Reading a minibinder interface on a bacterial orphan protein

The target is a bacterial orphan protein, possibly just one domain of it. The binding site lies mostly on beta strands, where L26, M41, L96, W106 and Y108 offer a hydrophobic surface among polar residues such as K28, E39, Q99 and D101. A loop contributes R34 and T35.

Target sequence: MRGLLSLLLLVCCCGQLAAHEMKTALSKVLFNSRTGNIEVMHRFYVHDAEHGVKQLFDKNADLLNKQQTQQLFNQYVAEHFRISSLSGDAIPLTLLGGQLDGRFYWVYQEAPIVPELQGLTIQHSSLQQLWPAQVNTVNIEGRGEIRTLSFDNKTTSLQLSFQP

Starting binder, 87 residues: MTVEEALRAMREDSDQNEFDGDLLDDLEDALEELRKKKRAAKGSEEEKEAIDKGFSMVRMKIRFIASSGYSNEEKVDEFEKIVAQVL

Modelled complex:
Amino acid sequence: MRGLLSLLLLVCCCGQLAAHEMKTALSKVLFNSRTGNIEVMHRFYVHDAEHGVKQLFDKNADLLNKQQTQQLFNQYVAEHFRISSLSGDAIPLTLLGGQLDGRFYWVYQEAPIVPELQGLTIQHSSLQQLWPAQVNTVNIEGRGEIRTLSFDNKTTSLQLSFQP
Amino acid sequence: MTVEEALRAMREDSDQNEFDGDLLDDLEDALEELRKKKRAAKGSEEEKEAIDKGFSMVRMKIRFIASSGYSNEEKVDEFEKIVAQVL
Repeated sequence: MRGLLSLLLLVCCCGQLAAHEMKTALSKVLFNSRTGNIEVMHRFYVHDAEHGVKQLFDKNADLLNKQQTQQLFNQYVAEHFRISSLSGDAIPLTLLGGQLDGRFYWVYQEAPIVPELQGLTIQHSSLQQLWPAQVNTVNIEGRGEIRTLSFDNKTTSLQLSFQP
Repeated sequence: MTVEEALRAMREDSDQNEFDGDLLDDLEDALEELRKKKRAAKGSEEEKEAIDKGFSMVRMKIRFIASSGYSNEEKVDEFEKIVAQVL
């Protein structure tokens, strides 16, 4: 049993290596009572972010060395990630910036916490227009149990109701 | 408490299965005091805003890593790297 479990975890790790080539992103939406903000962080692979800018905006994109490439990608993410109330009222996010860290590129956004919010509608279509295999995973935290939404090629908008 | 003292406290506790939530709060409080000090040293609003944005991103990344599946020792390693950006 333990050996099978260890082998299963090892196989999952190998599947994670293959997933790097499956175009993935991981995001967190944190309702942070200490700051009074909804805090949004996105983690992309540098390679995917750079290819995205190359195909969409600038064939000479260079995420490592050109601030303009970073700014283009930050703005692209801000235009393709949106949150709203369940009734459709937009929650405008402020783009704080982006940052390289090893193999990853991070994009940061925030907004004030909306009082008495019953849930979220989330749109996360980043890079899906380019790559059908792109999967964007969003963890929502700070409103009860952690909830996870997954946005694939056919799913660009999902809803989440908060529990009373 | 200083950022270095908060990180040391976290390092001493890193062999636990879970971080004490108070230790993470202590690190964030130490970062807020450092932010205030660095912000006060700037003359222009543009420079002050850059300080504020930088510290916001550091704090948010710390929370991202804190909720990850990393071991506590790996988390403290990451916190030290992240914090170095604003020391």

The binder meets the strands mainly with helix 3 and the loop with helix 2. All structures and binding changes here come from computer prediction, with nothing measured. Each candidate is compared with the parent, meaning the best design so far. Replacements are always in the binder.

The first candidate, I65Y/S67T, ranks about level with the parent. On helix 3, Y65 reaches target W106, whereas isoleucine had no steady contact. T67 keeps serine's hydrogen bond to target K28 and adds one to E141. The extra contacts bring no net predicted gain, and neither replacement is kept.

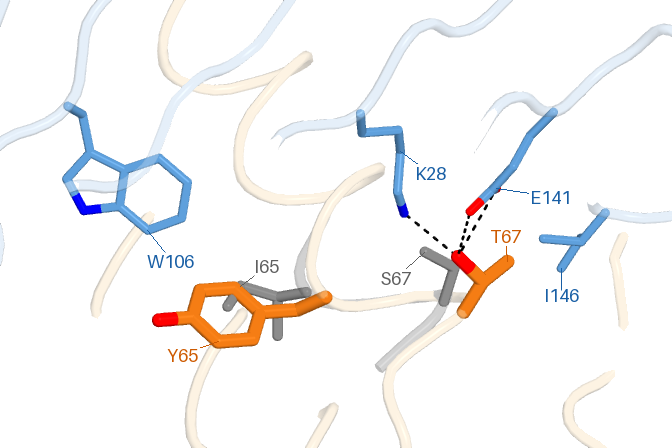
I65Y/S67T with target K28, W106, E141 and I146, showing old side chains in gray, new ones in orange and target residues in blue. Dashes in these pictures mark polar contacts in a single prediction; the text follows the consensus of the predictions, so the two can differ.

K61Q is a far poorer predicted binder. In helix 3, K61 forms a salt bridge with target D101 and lies against W106. Glutamine gives up both and hydrogen-bonds to target Y108, probably a weak substitute for the charge pair.

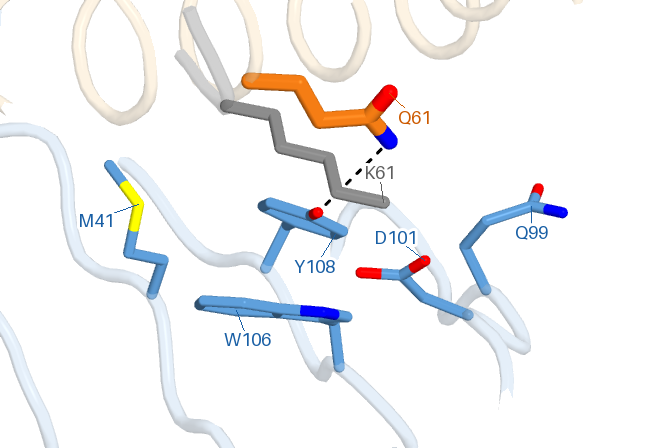
K61Q with target M41, Q99, D101, W106 and Y108.

With F64L, the modelled interaction gets much weaker. The phenylalanine, on helix 3, sits among target L26, K28, M41 and W106. Leucine no longer reaches L26, and binder S67 loses its hydrogen bond to K28. The smaller side chain seems to underfill this spot.

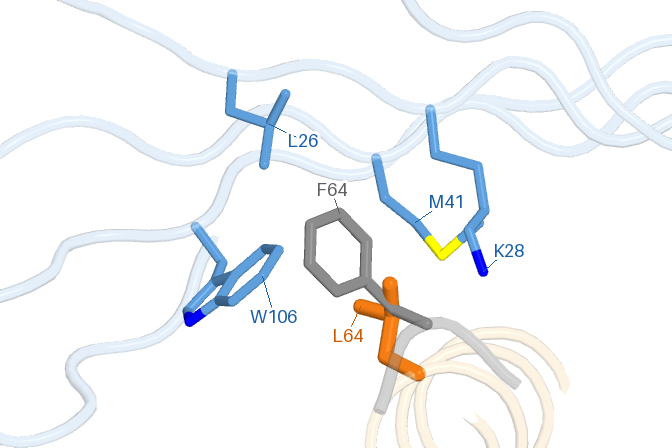
F64L with target L26, K28, M41 and W106.

D25E/M57Q ranks far lower. On helix 2, E25 preserves aspartate's salt bridge to target R34. On helix 3, M57 covers target L96, G97 and Y108, while glutamine keeps Y108 but trades the rest for a hydrogen bond to the L96 backbone. Lost hydrophobic cover is the likelier cause, though the replacements are not separated.

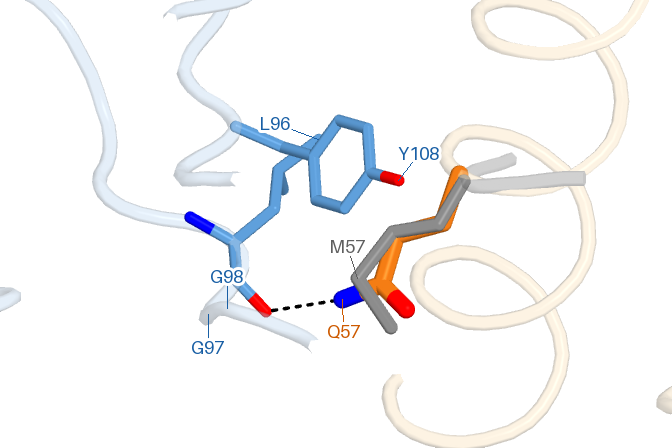
M57Q with target L96, G97, G98 and Y108.

D25Y is a better predicted binder and becomes the parent. Tyrosine gives up the salt bridge to target R34 but still rests against it. An aromatic ring can be a good partner for arginine, and binder E28 and D29 already supply negative charge, which may make this aspartate dispensable.

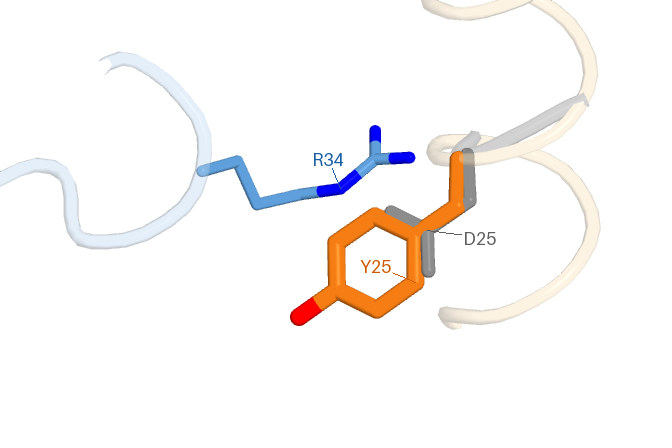
D25Y with target R34.

On the new parent, K61Q is predicted to be strongly deleterious. Glutamine now hydrogen-bonds to target Q99 and touches Y108, but the links to D101 and W106 are again missing. A different hydrogen bond apparently compensates no better.

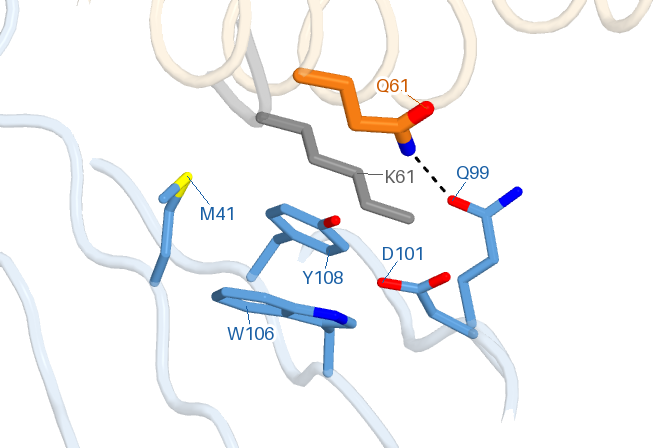
K61Q with target M41, Q99, D101, W106 and Y108.

D29W ranks much lower. This helix 2 aspartate forms a salt bridge with target R34, and tryptophan finds no steady contact in its place. Unlike position 25, position 29 may depend on its charge, or may be badly placed for a large ring.

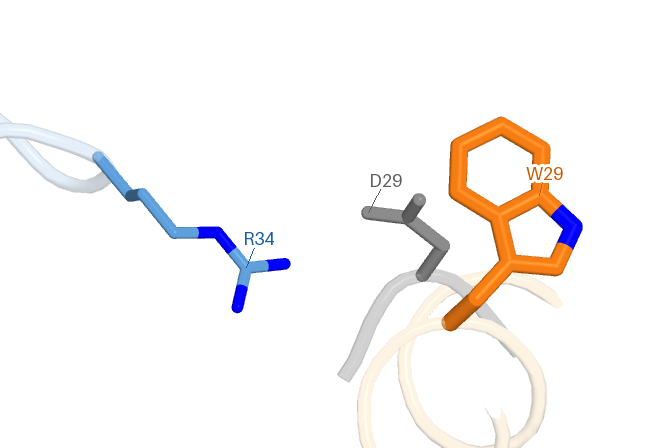
D29W with target R34.

S67T alone is predicted to be neutral and is not kept. Both side chains carry a hydroxyl and both hydrogen-bond to target K28, so threonine's extra methyl seems to matter little.

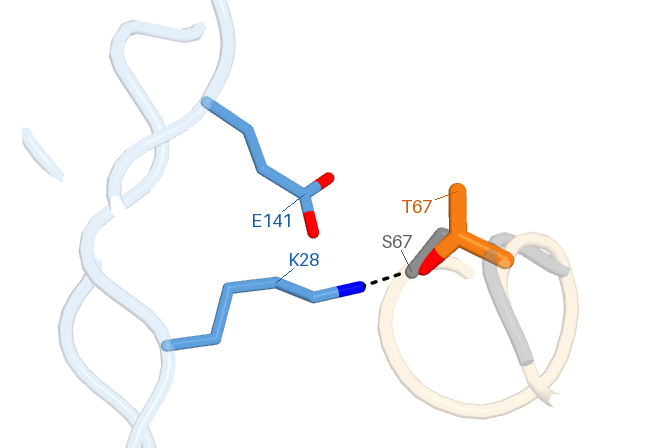
S67T with target K28 and E141.

G54Q/I65Y strengthens the modelled interaction and becomes the parent, with Y25 retained. Y65 settles against target W106, binder K61 gains a hydrogen bond to target Q99, and F64 gains a backbone hydrogen bond with target K28. Position 54 has no steady target contact before or after, but replacing glycine could stabilize helix 3. Since I65Y brought no gain when paired with S67T, the credit here belongs to the pair.

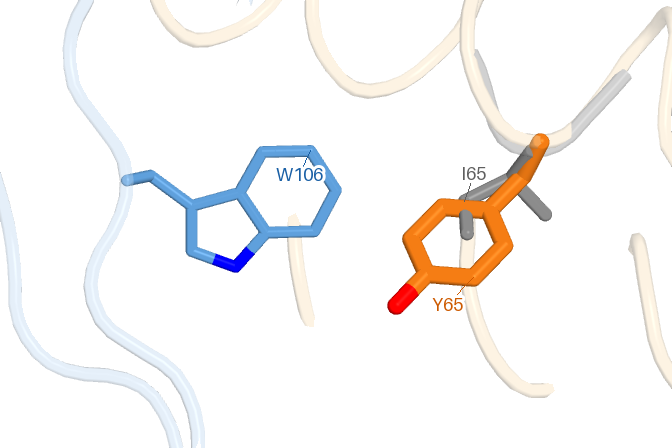
I65Y with target W106.

D26A/S56I is a much poorer predicted binder, and no reliable bound arrangement emerges. In the parent, D26 on helix 2 has no steady target contact, and S56 on helix 3 only grazes target L96 and E110. These sparse contacts do not explain the drop.

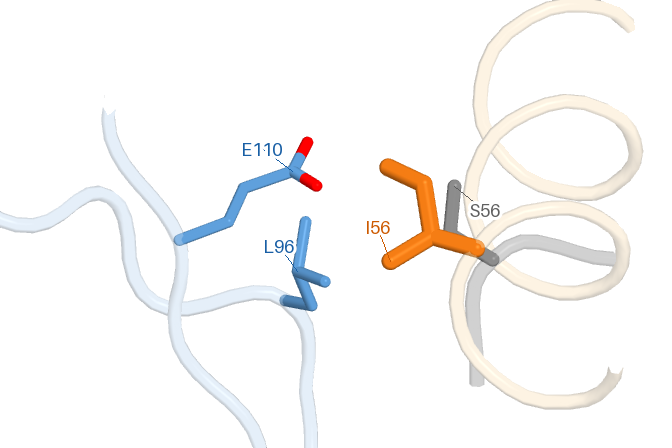
S56I with target L96 and E110, the variant overlaid on the parent's pose.

K61Q/S67T ranks far below the parent. Q61 stays against target W106 and Y108 but loses D101 and Q99. T67 only brushes target K28, where this parent's serine hydrogen-bonds to both K28 and E141. The earlier single replacements point to K61Q as the main cause.

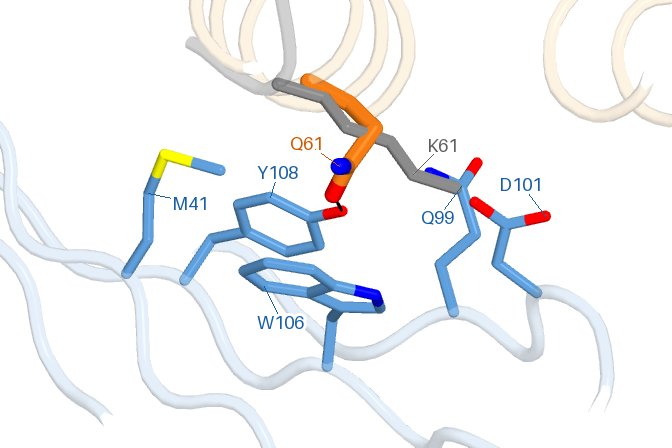
K61Q with target M41, Q99, D101, W106 and Y108.

E4A leaves the ranking essentially unchanged, and the parent stays. Neither side chain at this helix 1 position makes steady target contact. The hydrogen bond from binder K61 to target Q99 disappears, suggesting that it contributes little by itself.

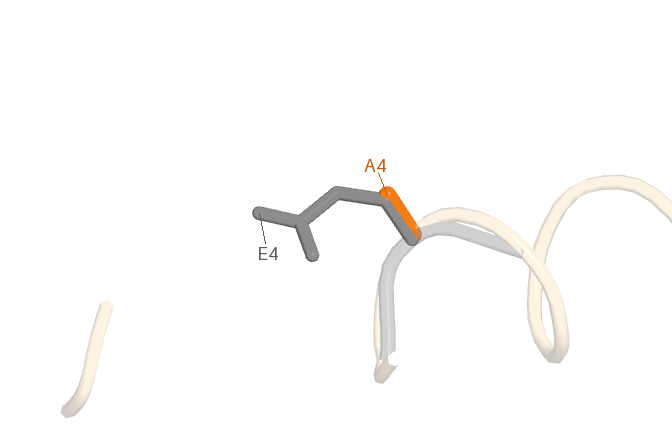
E4A, with no target residue close enough to be drawn.

M60G/Y65I is predicted to be highly deleterious, leaving the binder's placement uncertain. In the parent, M60 on helix 3 spans target E39, M41, L96 and Y108, and Y65 touches W106. Glycine removes a central side chain and may loosen the helix. Earlier parents docked with I65, so M60G is the stronger suspect, although it is not tested alone.

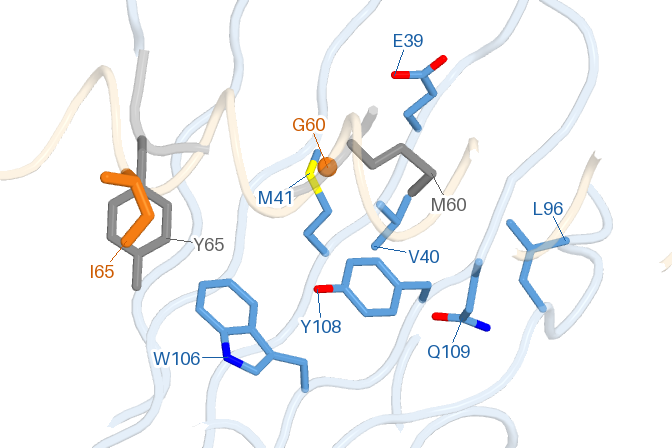
M60G/Y65I with target E39, V40, M41, L96, W106, Y108 and Q109.

S56I by itself ranks lower. Isoleucine still only skims target L96 and loses serine's faint contact with E110, while binder K61 slips off target Y108. A bulkier, branched side chain may nudge helix 3 out of position. The drop is smaller than for D26A/S56I, so D26A probably contributed there.

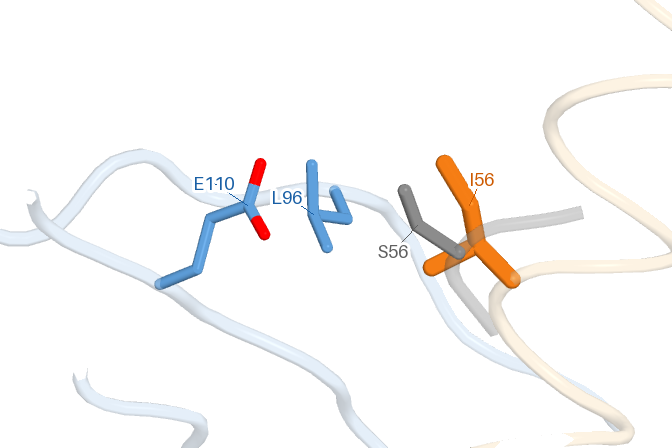
S56I with target L96 and E110.

For F64T/S67T, the modelled interaction is far weaker. T64 keeps target W106 and hydrogen-bonds to Y108, but abandons L26, K28 and M41. T67 loses the hydrogen bonds to K28 and E141, and binder K61 loses its salt bridge to D101. Given the results for F64L and S67T alone, removing the ring probably does most of the damage.

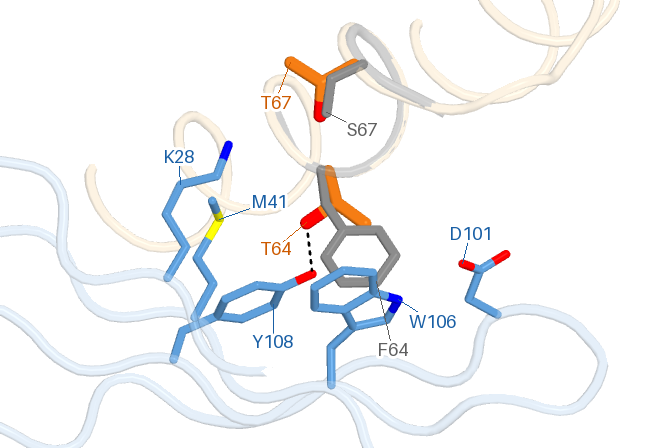
F64T/S67T with target K28, M41, D101, W106 and Y108, the parent overlaid on the new pose.

R63E/Q85D is a poorer predicted binder. On helix 3, E63 keeps arginine's backbone hydrogen bond with target K28 and its contact with L30, and removes a positive charge near target R34. On helix 4, however, D85 loses glutamine's hydrogen bond to target Q99, and the one from binder K61 goes too. Losing hold of Q99 may outweigh any relief of repulsion, but the two effects cannot be separated.

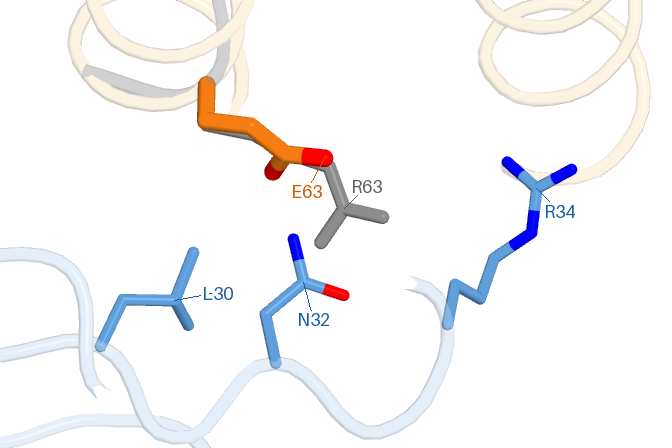
R63E with target L30, N32 and R34.

K61Q alone on this parent ranks far lower. Glutamine touches target W106 and hydrogen-bonds to Y108, while binder Y25, E28 and D29 all lose target R34. Binder Y65 picks up a hydrogen bond to D101 without rescuing the design. Every K61Q candidate lacks the D101 salt bridge, making that loss the most consistent explanation.

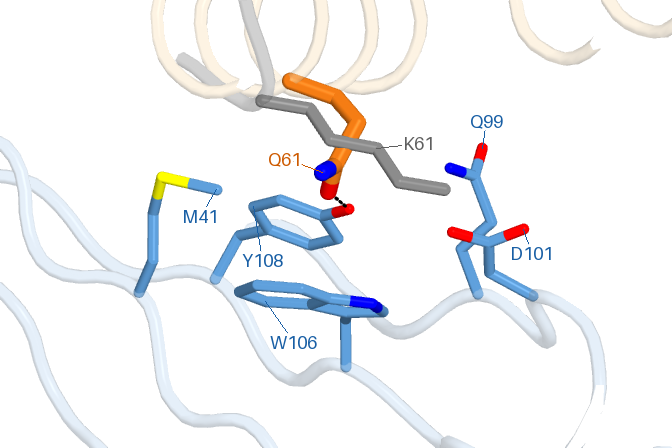
K61Q with target M41, Q99, D101, W106 and Y108.

S67P weakens the modelled interaction. Proline has no hydroxyl to bond with target K28 and E141, and makes only marginal contact with them. It can also distort a helix, which may explain why binder R59 loses target T35 and E39.

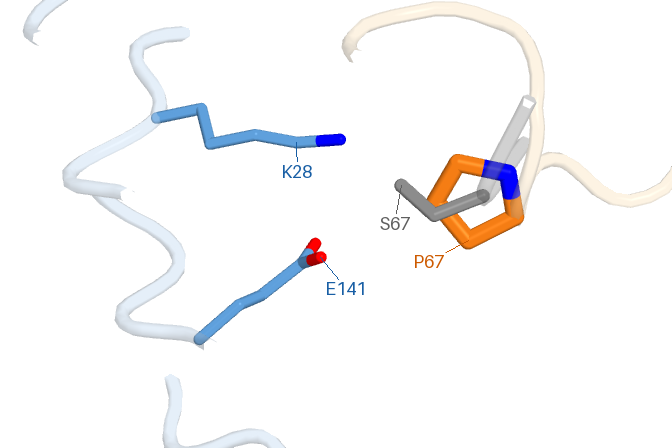
S67P with target K28 and E141.

The best design overall carries D25Y/G54Q/I65Y. It ranks far above the start, and its interface is predicted with confidence.

Final binder: MTVEEALRAMREDSDQNEFDGDLLYDLEDALEELRKKKRAAKGSEEEKEAIDKQFSMVRMKIRFYASSGYSNEEKVDEFEKIVAQVL

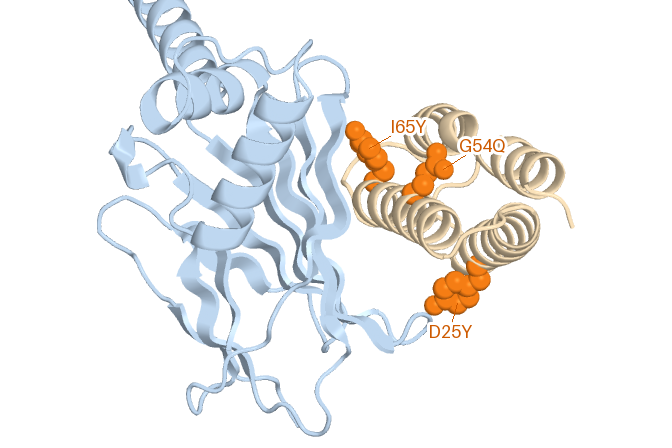
The final complex, with the target pale blue, the binder pale orange and side chains that differ from the start as orange spheres.

For this target, the predictions favor a helix that covers the hydrophobic strand surface with large side chains. F64 fills the space among target L26, K28, M41 and W106. M57 and M60 cover target L96 and Y108, though the evidence for both comes from paired replacements. Beside this core, the predictions favor lysine at binder position 61 for target D101, and a small hydroxyl side chain at 67 for target K28. Y65 against target W106 is favored in combination with Q54, and R59 and Q85 provide polar contacts to target E39 and Q99.

At target R34, the favored arrangement is tyrosine at binder position 25 alongside acidic E28 and D29. The changes to avoid are shrinking F64, neutralizing K61, and placing tryptophan at 29, isoleucine at 56 or proline at 67. Trading either methionine for a polar or tiny residue also looks risky.